# Designing a minibinder for protocatechuate 3,4-dioxygenase

The target is the alpha subunit of a gammaproteobacterial protocatechuate 3,4-dioxygenase, an enzyme that opens aromatic rings. The site is a stretch of β-strands bordered by loops and short helices, mixing greasy and charged side chains.

Target sequence: MASKFTRGLTPSQTVGPFFTTALTASGNNTFVSPVDNEVSGVGQKINLHGRVLDGNGDPISDALIEIWQADSQGNLTSSDFLGFARSDTSSNSESSYFFTTIKPGAVNKSDAPHISVIVTMRGLLTHVYTRLYFSDELEANQQDSVLNHVPENRRATLIAQRAENKLVPSYHFDIHMQGENETVFFGGL

Starting binder: MSEEILEELRDVLKRAAEEKGDPNYEIKVEQIFFEAMRFAYDNGDKELRKQVAELNAELIEILSQ

Computed backbone of the complex, before any changes:
């Protein structure tokens, strides 16, 4: 089953008939308005921000970013916790995305806290998957099986950097679509 | 559409025990569940959200053994 991730996740291809049809028709051609860029819940509130960058390091102004996460206790299974949010880069002059969320817990004790990320280009039927991890979770990151499967010299592309001296913890995560510092994307494996 | 999503999730669960410990499987399943929750959220389908969460709990139980 190792190559199942190749079933249509490339930029010009569809991902399975019914998921692609439903999600593409409703999501890719219309950005959420109003923007649902906040995740509410019990736990440590955090800010998450960054840009989506092209191969020249220039900000992409028409990207949609979606996140999904566990709650602060590591639970993905509660229907009462809406760990899903969206942000886009088209709403401001800096072409940046922004979320207010709750720091996720680890799903189990051998995993690191992380947030699942989908990046979609506006007007295209393609999207890519990545994860973001937190720079201040050093020990957990070292034991995470997904992160350890990534070549060591590419792991930094998945680490959101905590800003110092902020009342609300703030994490910066640029997503590089191409180039030498390209973010690791899953599903193309 | 909702039933097709649930059938795909159930098919993924059938392979969980044999794929346990494979990071490629782990990330792929997470992506499939992410897409299912995304669909349920967009459609305001609270029953689908509940069913996806229940299957996710079952998956986590299998993978924690």
């Amino acid at each position: 089953m190792a190559s199942k991730f190749t079933r249509g996740l490339t930029p010009s291809q569809t991902v399975g008939p019914f998921f692609t049809t439903a999600l593409t028709a409703s999501g890719n051609n219309t950005f959420v308005s109003p923007v649902d860029n906040e995740v509410s819940g019990v736990g440590q509130k955090i800010n998450l921000h960054g840009r989506v960058l092209d191969g020249n390091g220039d900000p992409i102004s028409d990207a949609l970013i979606e996140i999904w996460q566990a709650d602060s206790q590591g639970n993905l299974t509660s229907s009462d916790f809406l760990g899903f949010a969206r942000s886009d880069t088209s709403s401001n002059s800096e072409s940046s995305y922004f979320f207010t969320t709750i720091k996720p817990g680890a799903v189990n004790k051998s995993d690191a806290p992380h947030i699942s990320v989908i990046v979609t280009m506006r007007g295209l039927l393609t999207h890519v998957y990545t994860r973001l991890y937190f720079s201040d979770e050093l020990e957990a990151n070292q034991q995470d099986s997904v992160l350890n499967h990534v070549p060591e010299n590419r792991r930094a592309t998945l680490i959101a950097q905590r800003a110092e001296n902020k009342l609300v913890p703030s994490y910066h995560f640029d997503i590089h679509m191409q180039g030498e510092n390209e973010t690791v994307f899953f599903g193309g494996l | 559409m909702s039933e097709e999503i649930l059938e795909e999730l159930r098919d993924v669960l059938k392979r969980a025990a044999e794929e346990k410990g494979d990071p490629n499987y782990e990330i792929k399943v997470e992506q499939i569940f992410f897409e299912a929750m995304r669909f349920a959220y967009d459609n305001g389908d609270k029953e689908l959200r509940k069913q996806v969460a229940e299957l996710n709990a079952e998956l986590i139980e299998i993978l924690s053994q």

The binder has 65 residues and three helices. Each candidate mutates the incumbent, the best design so far, and is compared with it. All structures and binding effects here are computed; none has been measured.

## The central helix and the target's strands

The first candidate combines Lys28 to Asp, Arg38 to Glu and Arg49 to Phe. Judged against the incumbent, its predicted hold on the target is looser. In the middle of helix 2, Arg38 forms a salt bridge with target Glu66 while sitting near target Arg86. Glutamate reverses the arrangement, pairing with Arg86 but facing a like charge in Glu66. Phe49, in helix 3, gives up a hydrogen bond to the backbone of target Ser79, and Asp28 hardly reaches the target. The charge reversal is a plausible culprit, though it is not tested alone.

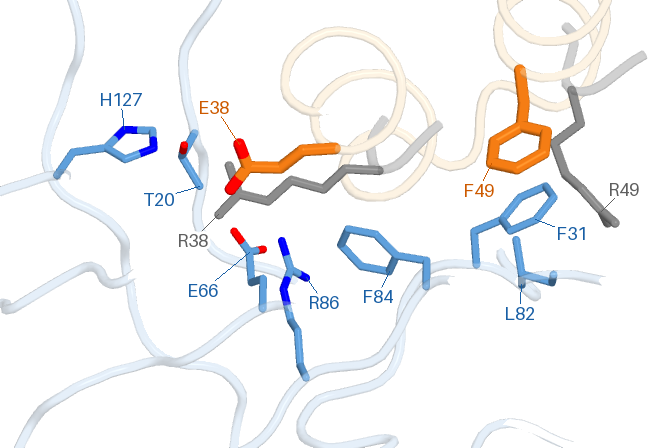
Arg38 to Glu and Arg49 to Phe near target Glu66, Leu82 and Arg86, with old side chains gray, new ones orange and target residues blue. In every panel, a dashed line is a polar contact in that particular model; a bond that most other predictions lack is treated as absent in the text.

Next come Ile5 to Val, Lys28 to Tyr and Glu30 to Tyr. As far as predicted binding goes, the set is strongly detrimental. Glu30 hydrogen-bonds to target His114 and Ser116 and forms a salt bridge with Arg131, whereas tyrosine only grazes that arginine. Val5 loses touch with target Phe19, and the binder shifts. New packing from Tyr28 against target Phe5 and Leu189 apparently cannot compensate.

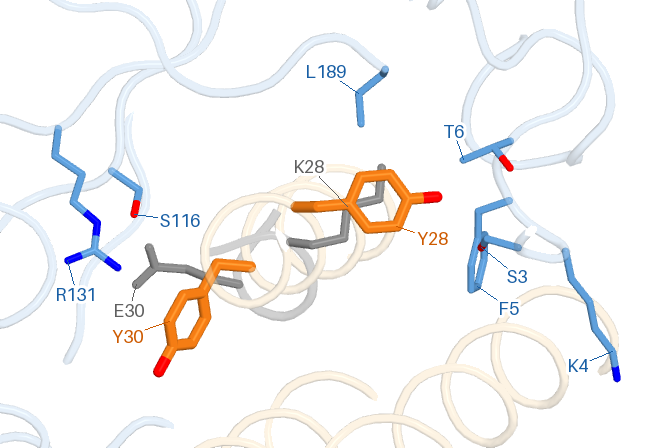
Lys28 to Tyr and Glu30 to Tyr, with target Phe5, Ser116, Arg131 and Leu189.

Another candidate pairs Glu30 to Ile with Ala53 to Val. Per the model, this probably impairs recognition severely. Ile30 rests against target Tyr129, but a hydrocarbon side chain can supply neither hydrogen bonds nor a salt bridge. Val53 leaves target Thr77 and just brushes Leu76. Two large setbacks now share the loss of Glu30, suggesting that its carboxylate matters.

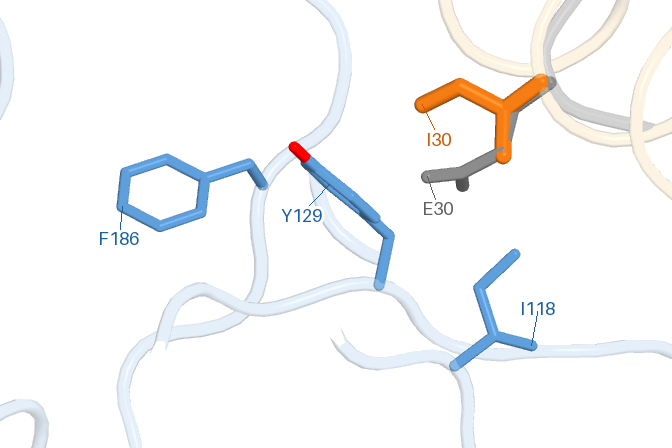
Glu30 to Ile near target Ile118, Tyr129 and Phe186, with the old binder overlaid on the new pose.

The variant with Asn24 to Asp, Gln31 to Tyr and Phe34 to Met keeps its predicted affinity. Phe34 lies across the target's strands, touching Trp68, Ile118 and their neighbors. Methionine, flexible and also hydrophobic, covers much of that surface but misses Phe84 and Val117. Tyr31 spreads onto target His127 and Leu189, while Asp24 preserves the hydrogen bond to target His149. Gains and losses may cancel, and the incumbent stays.

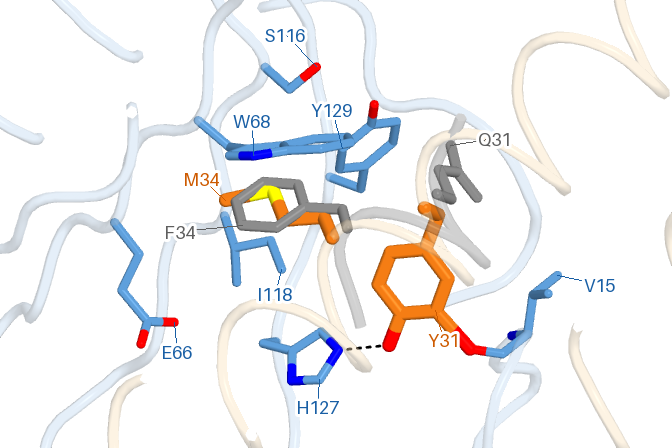
Phe34 to Met and Gln31 to Tyr, with target Trp68, Ile118, His127 and Tyr129.

## Helix 1 and its neighbors on helix 2

Glu4 to Phe and Arg15 to Ile both change helix 1. The modelled hold is neither firmer nor looser than the incumbent's. Glu4 leans on target Phe18, but its replacement finds no lasting partner, and position 15 has none before or after. Hydrophobic side chains presumably offer little unless they reach the target.

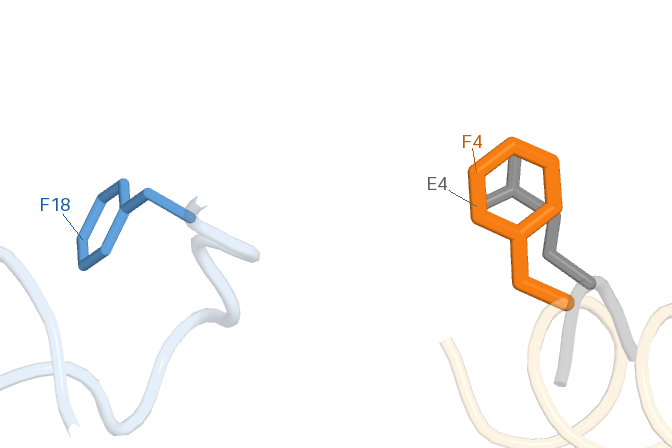
Glu4 to Phe beside target Phe18.

Ile5 to Val returns, now with Ile27 to Tyr. For binding, the pair is predicted to be highly detrimental. This time Val5 keeps its contacts with target Phe18 and Phe19. Ile27, early in helix 2, nestles against target Arg131 and Phe186; tyrosine retains only Phe186, and the binder moves. A bulky, rigid ring may fit poorly here, although the valine cannot be cleared.

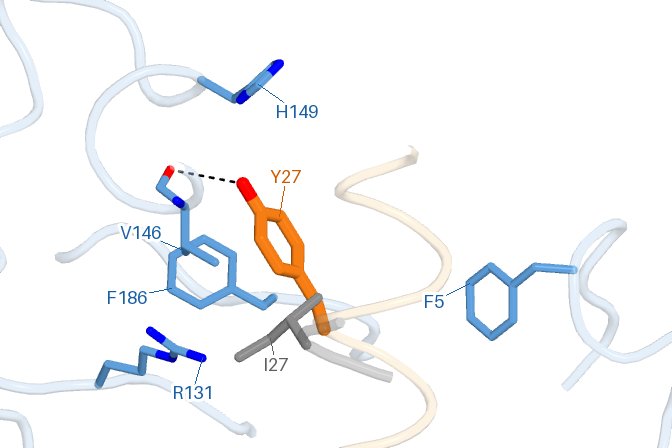
Ile27 to Tyr among target Arg131, Val146 and Phe186.

The next candidate carries Glu19 to Trp, Glu30 to Arg and Ile32 to Val. The model suggests that recognition is badly impaired. Arg30 finds a salt bridge with target Asp111, but puts a positive charge beside Arg131, the glutamate's former partner. Trp19 reaches target Pro11 and Val32 settles against target Phe18 and Phe19, yet the added packing brings no rescue. Again, the result fits a preference for an acid at position 30.

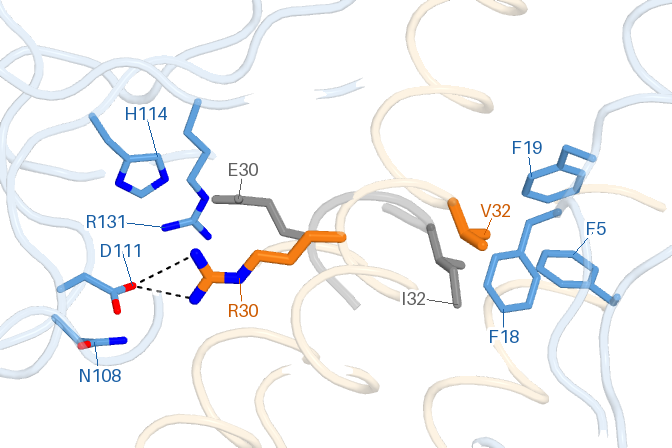
Glu30 to Arg and Ile32 to Val, with target Phe18, Phe19, Asp111 and Arg131.

## Around target His127 and Tyr129

With Pro23 to Val, Glu35 to Leu and Ile60 to Tyr, the binder gains predicted affinity. Glu35 hydrogen-bonds to target His127 and Tyr129; leucine instead packs against target Leu23, His127 and Leu189. This largely greasy patch may suit a hydrocarbon better than a charge, which is costly to strip of water. The binder resettles, and its Glu30 picks up a hydrogen bond to Tyr129. Val23 keeps target Val146 and His149 as partners, and Tyr60 keeps Leu76 and Val107. Credit cannot be divided, and all three mutations pass into the new incumbent.

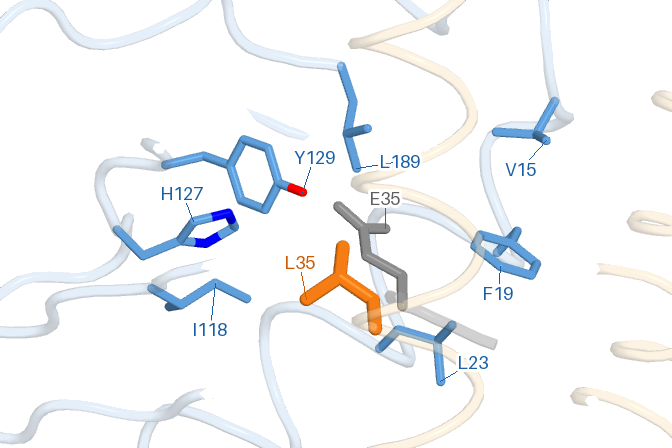
Glu35 to Leu, with target Leu23, His127, Tyr129 and Leu189.

Glu30 to Asn and Phe34 to Trp follow. Compared with the new incumbent, the computed grip is far looser. Neutral Asn30 still hydrogen-bonds to target Tyr129 but loses the Arg131 salt bridge. Trp34 gains a hydrogen bond to target Glu66 while abandoning Trp68, Phe84 and other neighbors, perhaps because it is too large to sit where phenylalanine does. Either change could account for the drop.

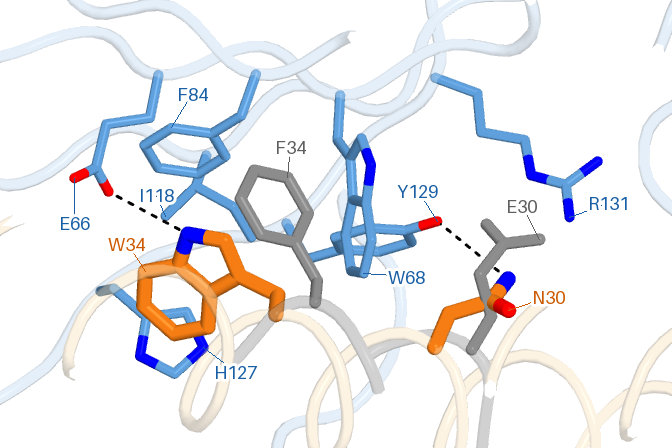
Phe34 to Trp and Glu30 to Asn, with target Glu66, Trp68, Tyr129 and Arg131.

Gln31 to His comes with Met37 to Asn. In terms of predicted binding, the combination is neutral. Histidine preserves glutamine's hydrogen bond to target His127 and its packing against Tyr129 and Leu189, though not its bond to the Gly187 backbone. Asn37 touches target Trp68 as methionine does. With similar contacts and no advantage, neither is adopted.

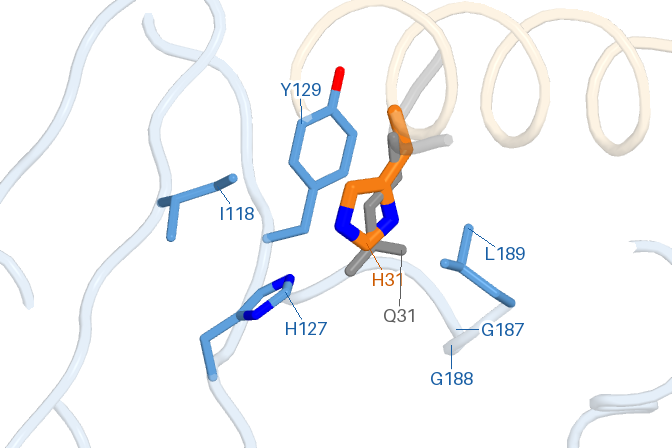
Gln31 to His near target His127, Tyr129, Gly187 and Leu189.

## The rim of the site

Now the mutations are Lys28 to Phe, Asp42 to Ala and Ala57 to Leu. According to the model, they probably weaken recognition. Phe28 extends lysine's contact with target Leu189 to Gln13, Thr14 and Val15, and Leu57 moves from target Leu76 to Thr77. At the far end of helix 2, however, Ala42 cannot make aspartate's salt bridge with target Arg86. That loss may outweigh the extra packing.

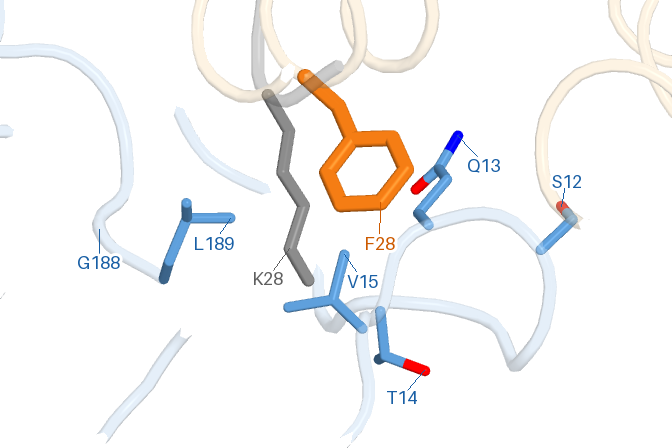
Lys28 to Phe, with target Gln13, Thr14, Val15 and Leu189.

The variant combining Ile27 to Lys and Lys28 to Tyr retains its modelled affinity. Lys27 still packs against target Tyr129, Val146 and Phe186, despite bringing a like charge near Arg131. Its slim, flexible chain may stand in for isoleucine more easily than the earlier tyrosine could. Tyr28 trades target Leu189 for Pro11. The incumbent stands.

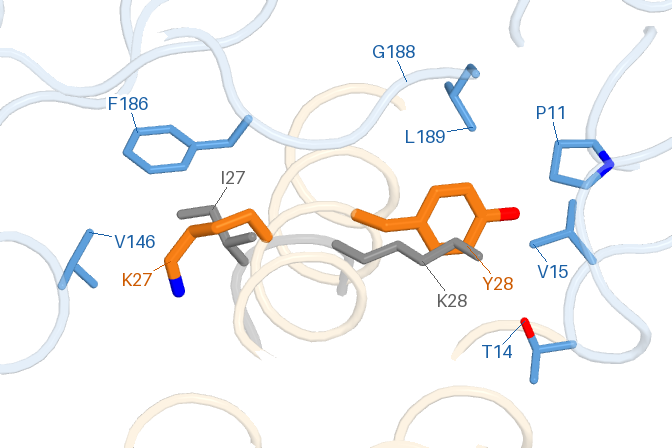
Ile27 to Lys and Lys28 to Tyr, with target Pro11, Val146, Phe186 and Leu189.

Met1 to Leu, Glu4 to Tyr and Met37 to Leu arrive together. Against the incumbent, the expected hold is looser. At the binder's tip, Leu1 lets go of target Phe18 and Ala22, while Tyr4 packs against Phe18 and Phe19 and hydrogen-bonds to the latter's backbone. Leu37 stays on target Trp68. Binder Lys28 and Leu35 both lose target Leu189, but these mixed changes do not clearly explain the decline.

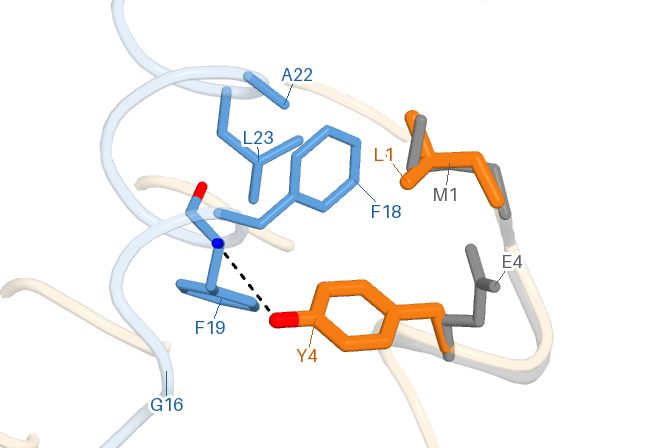
Glu4 to Tyr and Met1 to Leu near target Phe18, Phe19 and Ala22.

The next pair is Glu26 to Lys and Arg49 to Lys. As far as binding goes, it is predicted to be beneficial. Glu26 has no stable partner in the incumbent, and in the starting design it lies near the like-charged target Asp111. Lysine forms a salt bridge with that aspartate, hydrogen-bonds to target Ser145 and packs against Val146, although Arg131 is close. Lys49 simply maintains contact with target Leu82. Position 26 is thus the likelier source of the gain, and both lysines are carried forward.

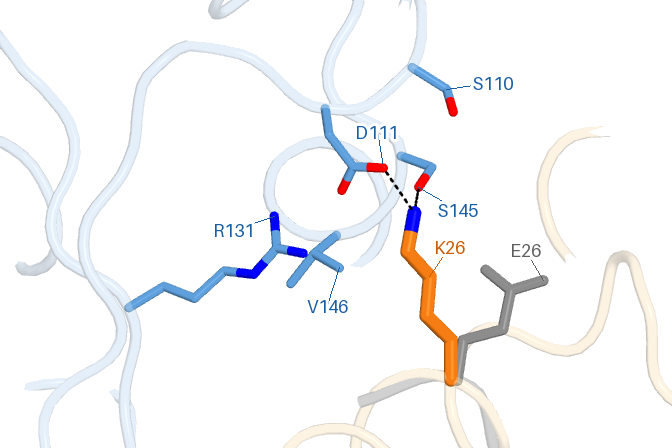
Glu26 to Lys, with target Asp111, Arg131, Ser145 and Val146.

Val12 to Ile is then paired with Gln31 to Glu. The model indicates that recognition probably remains intact. Ile12, like valine, only skims target Thr14 and Val15. Glu31 holds on to target His127 by a hydrogen bond and still touches Tyr129, but loses Leu189 and the Gly187 backbone. Those outer contacts seem dispensable, and the incumbent is unchanged.

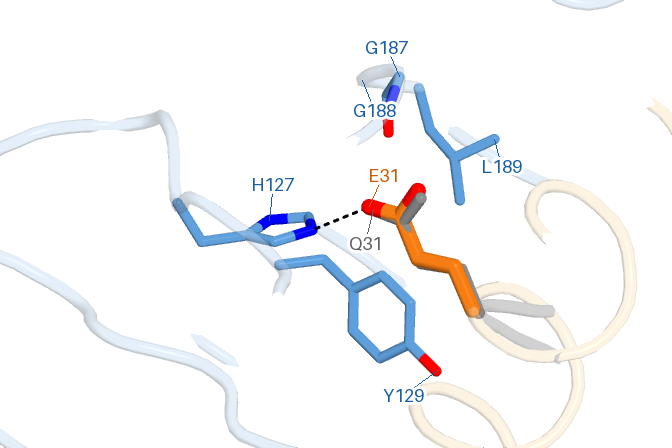
Gln31 to Glu beside target His127, Tyr129, Gly187 and Leu189.

With Arg15 to Thr, Val29 to Ala and Tyr41 to Gln, the binder keeps its predicted affinity. The smaller residues at 15 and 29 give up only glancing contacts around target Thr14. Gln41 leans on target Phe84 just as tyrosine does, so an aromatic ring appears optional there. These mutations are not kept.

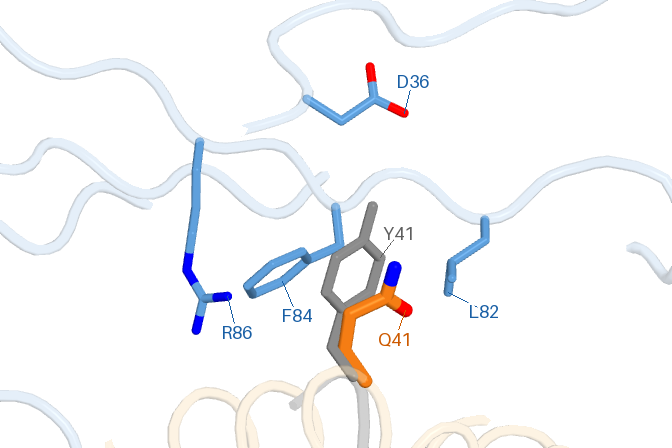
Tyr41 to Gln near target Leu82, Phe84 and Arg86.

## The interface as a whole

The best design carries Pro23 to Val, Glu26 to Lys, Glu35 to Leu, Arg49 to Lys and Ile60 to Tyr. It is predicted to bind far better than the start, with a confidently modelled interface.

Final binder: MSEEILEELRDVLKRAAEEKGDVNYKIKVEQIFFLAMRFAYDNGDKELKKQVAELNAELYEILSQ

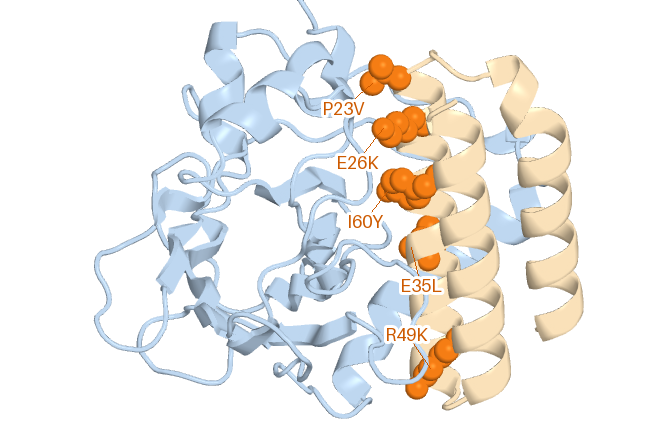
The final complex, with the target pale blue, the binder pale orange and side chains that differ from the start as orange spheres.

The predictions favor a central helix with a hydrophobic middle and well-matched charges on either side, though every lesson comes from combined mutations. On the binder, position 34 suits phenylalanine, or perhaps methionine, against target Trp68 and Ile118. Position 35 suits leucine near target Leu23 and Leu189. Position 27 takes isoleucine or a flexible chain beside target Phe186, while 31 accepts varied side chains that hydrogen-bond to target His127. On helix 3, Tyr60 covers target Leu76 and Val107.

The favored charge pairs are binder Glu30 with target Arg131, Lys26 with Asp111, Arg38 with Glu66 and Asp42 with Arg86. Above all, the predictions argue against replacing Glu30, since every candidate that does so fares far worse. They also caution against tyrosine at 27, tryptophan at 34, reversing the charge at 38 or removing it at 42, and counting on extra aromatic rings at the rim to repay a lost salt bridge.